Client: What surface of the target does this antibody Fv cover?

Consultant: A patch made mostly of loops, mixing charged side chains with prolines and other nonpolar residues, on a (2Fe-2S)-binding protein from Zoogloeaceae. Every structure and binding verdict here comes from computation, not from experiment.

Client: Numbering runs sequentially along each chain. The target sequence is: MPTINVIEHNGIAHQLSADVGQSVMQAVTFAGISSMSADCGGACACATCHAYLDEAWMDRFPPVQETEDAMLDIVPERRPNSRLSCQLVLTEGMDGLTLHLPAAQF

The starting Fv, our first reference, is: VH: QVQLQQSGAELSKPGASVKMSCKASGYTFTGYPIHWIKQRPGQGLEWIGYIDPYSGKGEYNQNFKDKATLTADKSSSTAYMELSSLTSEDSAVYYCARGWDRLAYWGQGTTLTVSS VL: DIQLTQSPSSLAVSAGDNVTMSCKSSQSFSDSGYKPGYLAWYQQKPGQSPKLLIYWASTRASGVPDRFTGSGSGTDFTLTISRVQVEDLAIYYCHQSYIGNTFGGGTKLEIK

This is the structural model for those sequences.
């Protein structure tokens, strides 16, 4: 079970245990972290699972595809490391995966 | 140290099949896909496809979906490519490479010669 | 399918020159302000495997000299080599990973 680091916009850090095959969104929402609303339930149909993936981890995931790219264009503050956390599927060797949550906004 | 070690040169006849390997070491094998790239003598790089060792699924260039079959064996940390119905057009160097958007690690290449 | 067109197909320069080569995409797939440019540049010296130089359009890979500079966005991308050295003799390929994977046709650089 990889342990992931989730850092809220105010600097509060969480260390979460998650399962291989689980999305980062699922791990964050199961932990009850209010900064992520995940209204679409992971269908990549809304931007409420937006997070900033730490640059060291960007090469561990597939590139942003057209559907995710389009949804990221509507987040309040898109950055080069913006991802929809529902698209980030945990695999083996991801212990220490780090992401930062935006301020709670649509 | 990340390393991709490819199998040795192959000499095959038209109509046959060949299976070549790419053994990975120095990292968690299921953490990154393995791409395969063709380069004919004096020509450029042509993407064949990749295999994701975690899911066992891959993605193929349209031109190779009936030519190449990509697999991965987690227990040996080895990716495989099988080329079927060989012709002289399949004579090339074949590279494996690791990554998603940046292929930072490449194998040394496997030379395939198809001759009658 | 995204096609990548590189130009020129070849060029020859003197050591110390600055060179620029182009990679044009058939579709826009990056925005330099917000989106990763899934455009990479590779160097292939004679008899060697390709070596990653640039990823995300402009980020140098580890160990790549700062005389190699990637730039561009949208459909137009550029690799610039300042103060070209004899060891830069190679073919340079661009590669995209936004929709599938595609290599450009290459630009051959020769040094006098």
């Amino acid at each position: 079970m990889p342990t992931i680091n989730v850092i809220e916009h105010n600097g509060i850090a969480h260390q979460l245990s998650a399962d291989v095959g689980q999305s980062v969104m699922q791990a964050v929402t199961f932990a009850g972290i209010s900064s992520m609303s995940a209204d679409c339930g992971g269908a990549c149909a809304c931007a409420t699972c937006h997070a900033y993936l730490d640059e060291a981890w960007m090469d561990r995931f597939p590139p942003v595809q057209e559907t995710e790219d389009a949804m990221l264009d509507i987040v309040p503050e898109r950055r080069p490391n913006s991802r929809l956390s529902c698209q980030l599927v945990l695999t083996e060797g991801m212990d220490g995966l780090t992401l930062h949550l935006p301020a709670a906004q649509f | 140290q990340v390393q991709l070690q490819q199998s040795g040169a192959e000499l095959s006849k038209p109509g046959a099949s060949v299976k070549m390997s790419c053994k990975a070491s120095g990292y968690t094998f299921t953490g990154y896909p393995i791409h395969w790239i063709k380069q004919r003598p004096g020509q450029g790089l042509e993407w064949i496809g990749y295999i994701d060792p975690y899911s066992g699924k891959g993605e193929y260039n349209q031109n190779f979906k009936d030519k190449a079959t990509l697999t991965a064996d987690k227990s040996s940390s080895t990716a495989y490519m099988e080329l079927s119905s060989l012709t002289s057009e399949d004579s090339a160097v074949y590279y494996c490479a690791r990554g998603w958007d940046r292929l930072a690690y490449w194998g040394q290449g496997t030379t395939l010669t198809v001759s009658s | 399918d995204i096609q990548l067109t590189q130009s020129p197909s070849s060029l020859a320069v003197s050591a110390g020159d600055n060179v620029t080569m182009s990679c044009k995409s058939s579709q826009s797939f990056s925005d330099s302000g917000y989106k990763p440019g899934y455009l990479a540049w590779y160097q292939q010296k004679p008899g060697q495997s390709p070596k990653l130089l640039i990823y995300w359009a402009s980020t140098r890979a580890s160990g790549v000299p700062d005389r190699f500079t990637g730039s561009g966005s949208g459909t137009d991308f550029t690799l610039t080599i300042s103060r070209v050295q004899v060891e830069d003799l190679a073919i340079y390929y661009c590669h995209q990973s936004y929709i599938g994977n595609t290599f450009g046709g290459g630009t051959k650089l020769e040094i006098k």

What happens with heavy-chain G to D at position 31, plus light-chain D to Y at position 31 and P to L at position 36?

Consultant: Predicted binding is reduced. In the reference, heavy-chain G31 grazes target R60, T91 and E92, and light-chain P36 rests against target P80. The variant has no reliable pose, so the cause is unclear.

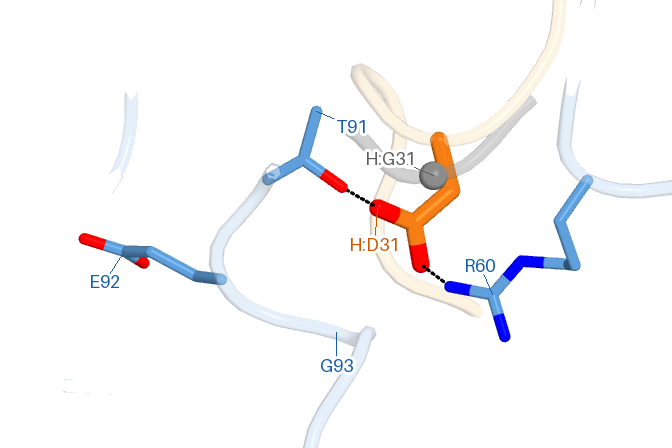
Heavy-chain G to D at position 31 near target R60, T91, E92 and G93, with old side chains gray, new ones orange and target residues blue. Each close-up shows one of several predicted models, with close polar atoms joined by dashes; only those that persist from model to model count as bonds in the text.

Client: What about heavy-chain T to I at position 28 with light-chain Y to M at position 38?

Consultant: The modelled interface deteriorates sharply, leaving placement uncertain. Light-chain Y38 lies against target P63 and V64 and hydrogen-bonds to the V64 backbone, which methionine cannot reproduce. Heavy-chain T28's contact with target E92 may matter too.

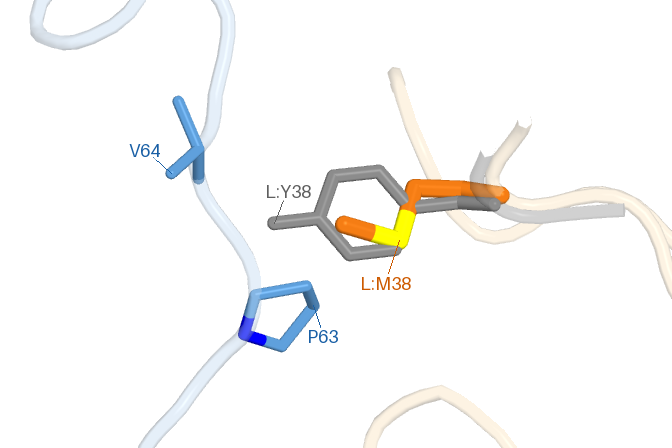
Light-chain Y to M at position 38, beside target P63 and V64.

Client: And heavy-chain T to A at position 30, Y to R at position 32 and W to G at position 100?

Consultant: Computed binding goes far down, without a dependable pose. Glycine removes the ring covering target R60 through P63, alanine cannot hydrogen-bond to target E92, and arginine may repel target R60.

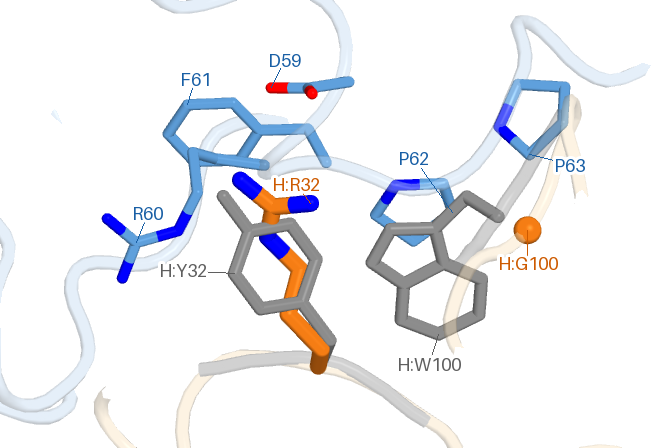
Heavy-chain W to G at position 100 and Y to R at position 32, overlaid on the reference pose by target D59 through P63.

Client: Heavy-chain T to D at position 28 and Y to F at position 32, with light-chain P to Q at position 36?

Consultant: Predicted binding is greatly reduced. Aspartate brings negative charge where heavy-chain T28 meets target E92, a possible repulsion, but the pose is too uncertain to tell.

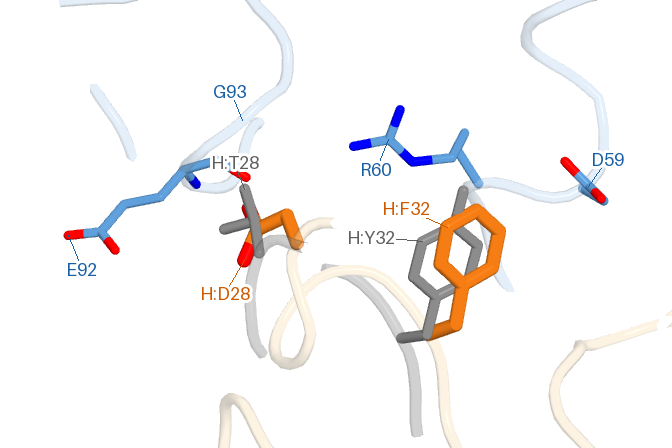
Heavy-chain Y to F at position 32 and T to D at position 28, near target D59, R60 and E92.

Client: Light-chain G to Y at position 33 and S to K at position 97?

Consultant: Computed binding goes down, and no clear pose emerges. Light-chain G33 has no steady contact and S97 only brushes target P63 and Q65, so contacts explain little.

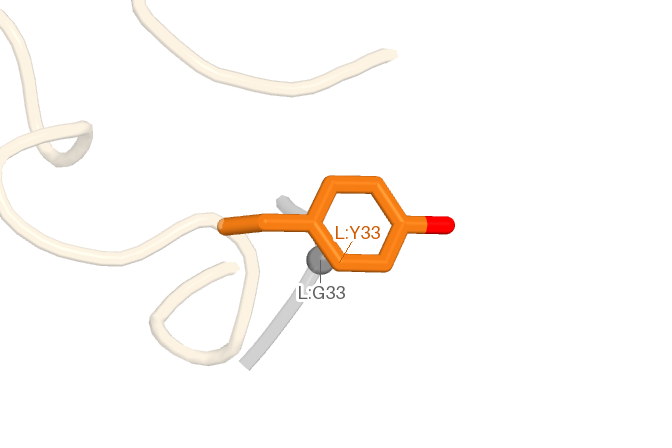
Light-chain G to Y at position 33, with no target residue close enough to draw.

Client: Heavy-chain Y to F at position 32 with light-chain Y to F at position 98?

Consultant: The modelled interface deteriorates badly and loses definition. Both mutations remove a hydroxyl. Light-chain Y98 hydrogen-bonds to target D69 in the reference, so that loss is a plausible cause.

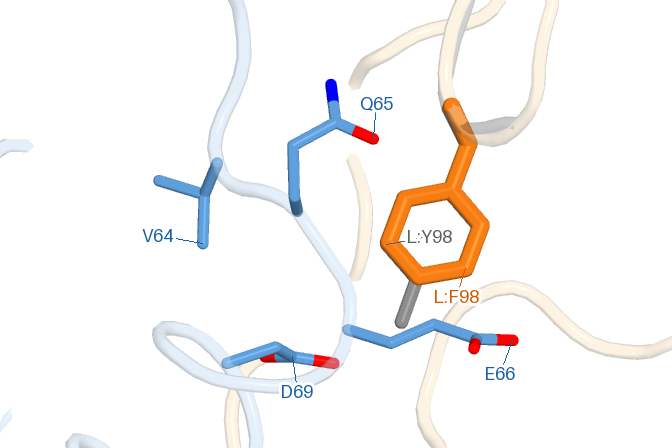
Light-chain Y to F at position 98, overlaid on the reference pose near target Q65 and D69.

Client: Heavy-chain G to L at position 31, Y to F at position 54 and R to L at position 102?

Consultant: Predicted binding is much reduced, with no trustworthy pose. The mutations put leucines beside charged target R60 and D59, and remove the hydroxyl available to target G21's backbone. Their effects cannot be separated.

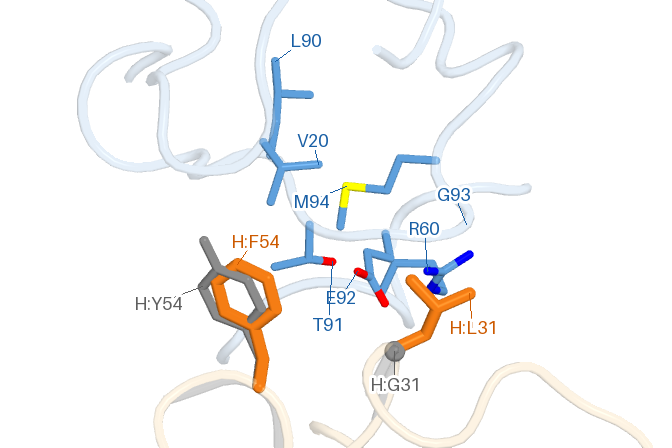
Heavy-chain Y to F at position 54 and G to L at position 31, overlaid on the reference pose near target V20, R60 and T91.

Client: Heavy-chain G to T at position 31, with light-chain W to V at position 56 and S to D at position 97?

Consultant: Down goes computed binding, by a wide margin, and the placement is doubtful. Valine probably cannot replace light-chain W56's broad contact with target E55 and M58.

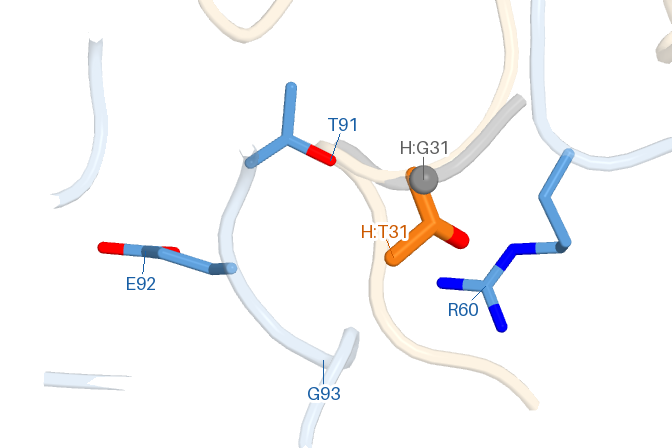
Heavy-chain G to T at position 31, near target R60, T91 and E92.

Client: Heavy-chain T to S at position 28, G to D at position 31 and Y to F at position 54?

Consultant: The modelled interface improves, making this the reference. Where glycine hardly reached, heavy-chain D31 forms a salt bridge with target R60 and hydrogen-bonds to T91 and the G93 backbone. Heavy-chain F54 gives up the bond to target G21 but adds nonpolar contact with V89. Heavy-chain S28 only skims target E92, and T30 loses its bond there. The aspartate looks useful, although variant 1 shows it is no guarantee.

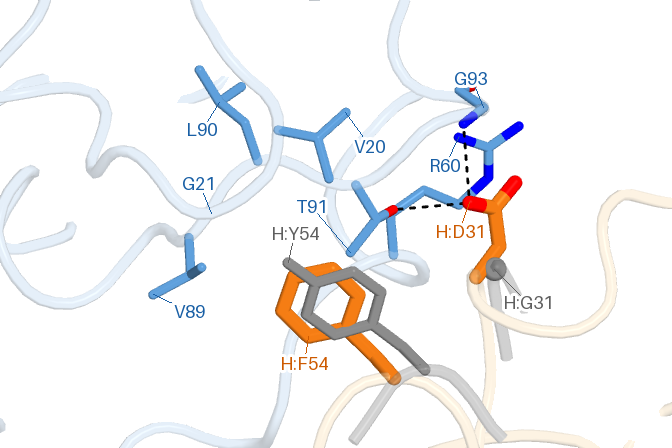
Heavy-chain Y to F at position 54 and G to D at position 31, near target V20, R60, V89, T91 and G93.

Client: Heavy-chain D to G at position 31, Y to F at position 32 and S to N at position 55?

Consultant: Predicted binding is heavily reduced, and the pose becomes unreliable. Heavy-chain D31's polar network goes, as does Y32's newly acquired hydrogen bond to target R60. Heavy-chain S55 has no steady contact to lose.

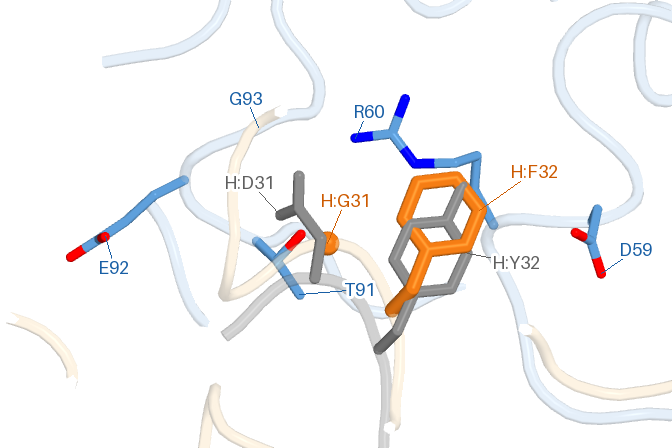
Heavy-chain D to G at position 31 and Y to F at position 32, near target R60, T91 and G93.

Client: Heavy-chain W to Y at position 100 and R to F at position 102, with light-chain Y to F at position 34?

Consultant: Computed binding drops steeply, with no settled pose. Tyrosine may cover target R60 through P63 less well, and the phenylalanines offer no polar group to target D59 or R78.

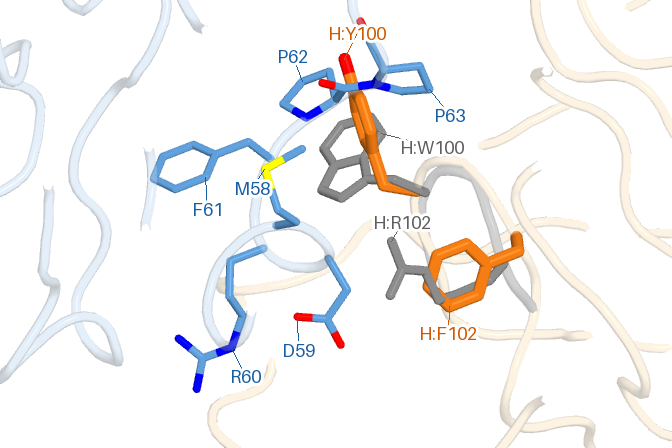
Heavy-chain W to Y at position 100 and R to F at position 102, overlaid on the reference pose by target M58 through P63.

Client: Heavy-chain D to E at position 31 with light-chain S to L at position 97?

Consultant: The modelled interface deteriorates. Glutamate keeps the salt bridge to target R60 but loses the bonds to T91 and G93, and heavy-chain Y32 loses its bond to R60. Light-chain L97 remains peripheral. Side-chain length therefore seems to matter at heavy-chain position 31.

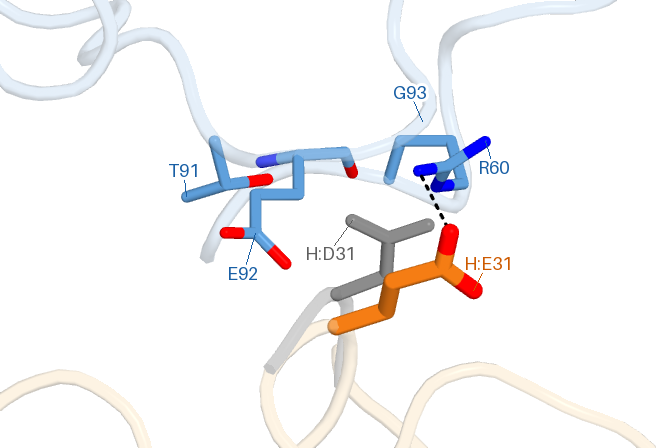
Heavy-chain D to E at position 31, near target R60, T91 and G93.

Client: Heavy-chain Y to D at position 32, with light-chain P to L at position 36 and Y to V at position 38?

Consultant: Predicted binding is reduced severely, and no firm pose results. Rings disappear from beside target R60 and P63, and valine cannot supply light-chain Y38's bond to the target V64 backbone.

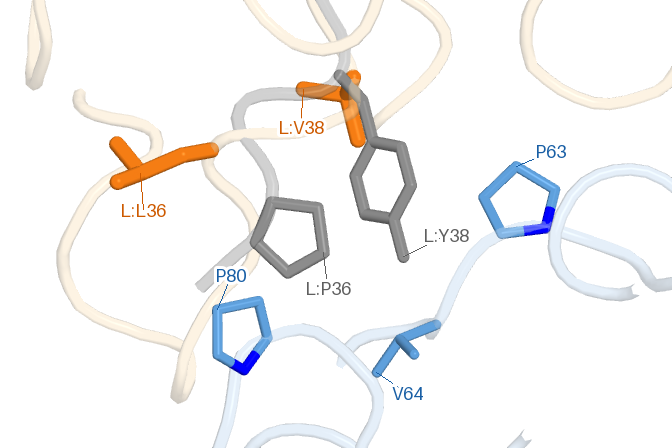
Light-chain Y to V at position 38 and P to L at position 36, overlaid on the reference pose near target P63, V64 and P80.

Client: Heavy-chain D to Q at position 101 and R to Y at position 102?

Consultant: Computed binding goes up strongly, and this becomes the reference. Heavy-chain D101 only grazed target P63, whereas Q101 sits against it and hydrogen-bonds to the M58 and F61 backbone. Unlike a carboxylate, its amide can donate to backbone carbonyls. Heavy-chain Y102 keeps arginine's contact with target D59 and adds a hydrogen bond. Either mutation may drive the gain.

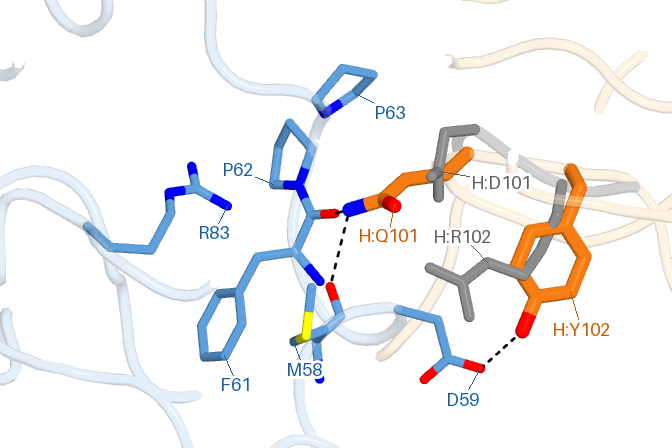
Heavy-chain D to Q at position 101 and R to Y at position 102, near target M58, D59, F61 and P63.

Client: Heavy-chain F to H at position 54 and Q to I at position 101?

Consultant: The modelled interface deteriorates markedly. Isoleucine still touches target P63 but cannot make glutamine's backbone bonds. The more polar histidine retains target T91 while losing V20, G21 and V89. Both losses probably count.

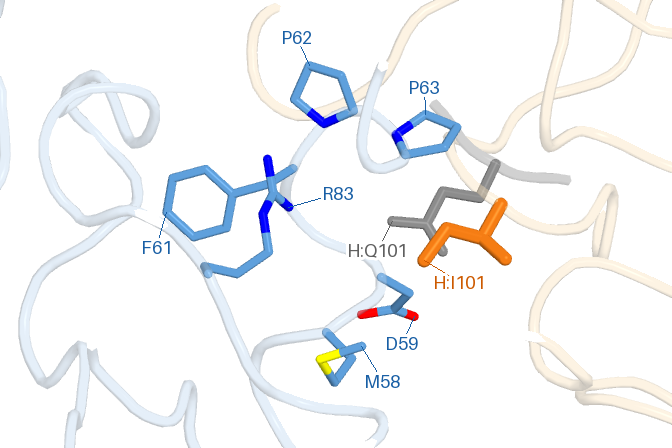
Heavy-chain Q to I at position 101, near target M58, F61 and P63.

Client: Heavy-chain W to F at position 100, with light-chain Y to F at position 38 and S to G at position 97?

Consultant: Predicted binding falls a long way, and the pose is uncertain. The phenylalanines stay aromatic but lack groups that can bond to the backbone of target R60 and V64, which may explain it.

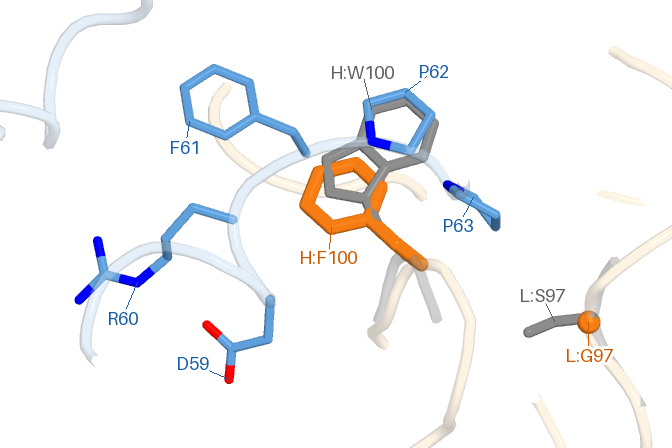
Heavy-chain W to F at position 100 and light-chain S to G at position 97, overlaid on the reference pose by target D59 through P63.

Client: Heavy-chain Y to F at position 32, with light-chain Y to E at position 34 and P to L at position 36?

Consultant: Predicted binding is improved, so all three carry forward. Light-chain L36 reaches target P80 as well as M58, suiting that nonpolar spot. Light-chain E34 loses a backbone bond to target R78 but stays against it with a complementary charge, and K35 gains a salt bridge to target D73. Heavy-chain F32 touches target R60 without a hydrogen bond. F32 and L36 also appear in losing variants, so context seems to matter.

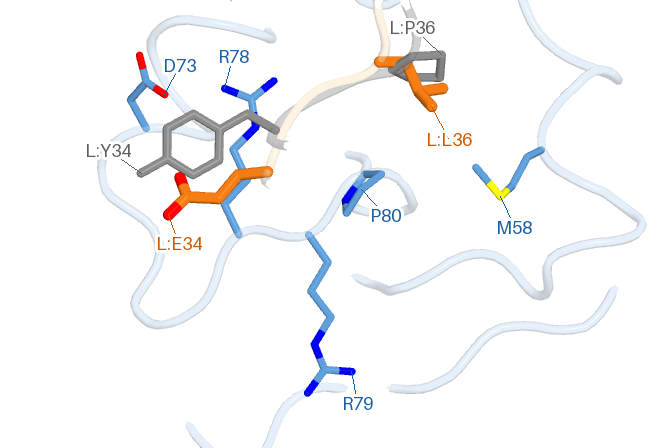
Light-chain Y to E at position 34 and P to L at position 36, near target M58, D73, R78 and P80.

Client: Heavy-chain F to Y at position 32 and W to Y at position 100, with light-chain E to D at position 34?

Consultant: Computed binding goes down substantially. Each mutated residue keeps its partners, and although heavy-chain F54 loses target V89, the contacts hardly explain so large a drop.

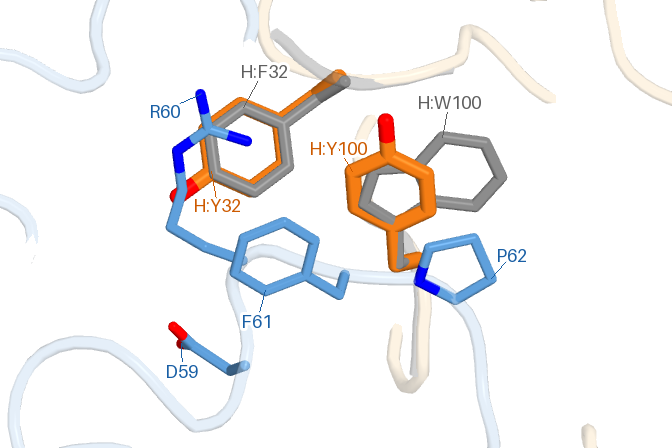
Heavy-chain W to Y at position 100 and F to Y at position 32, near target D59 through P62.

Client: Which design is best overall?

Consultant: Variant 17, which includes the mutations of variants 9 and 14. Its modelled interface is confident and far better than the start's. Its sequence is: VH: QVQLQQSGAELSKPGASVKMSCKASGYSFTDFPIHWIKQRPGQGLEWIGYIDPFSGKGEYNQNFKDKATLTADKSSSTAYMELSSLTSEDSAVYYCARGWQYLAYWGQGTTLTVSS VL: DIQLTQSPSSLAVSAGDNVTMSCKSSQSFSDSGEKLGYLAWYQQKPGQSPKLLIYWASTRASGVPDRFTGSGSGTDFTLTISRVQVEDLAIYYCHQSYIGNTFGGGTKLEIK

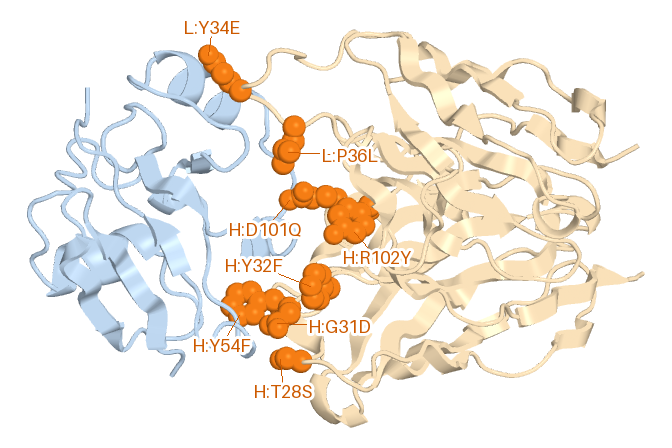
The final complex, with the target pale blue, the binder pale orange and mutated side chains as orange spheres.

Client: What does this target want from a binder?

Consultant: On the heavy chain, the predictions favor a short acid, D31, between target R60, T91 and G93, and a nonpolar ring, F54, over target V20 and V89. Along target M58 through P63, they favor aromatic F32 and W100, with hydrogen-bonding Q101 and Y102.

On the light chain, they favor E34 beside target R78, positive K35 facing D69 and D73, nonpolar L36 and W56 at M58, and Y38 bonding to the V64 backbone.

They discourage lengthening heavy-chain D31, making Q101 nonpolar, or replacing heavy-chain W100 or light-chain Y38, even with another aromatic. Since every variant combines mutations, these preferences remain inferences.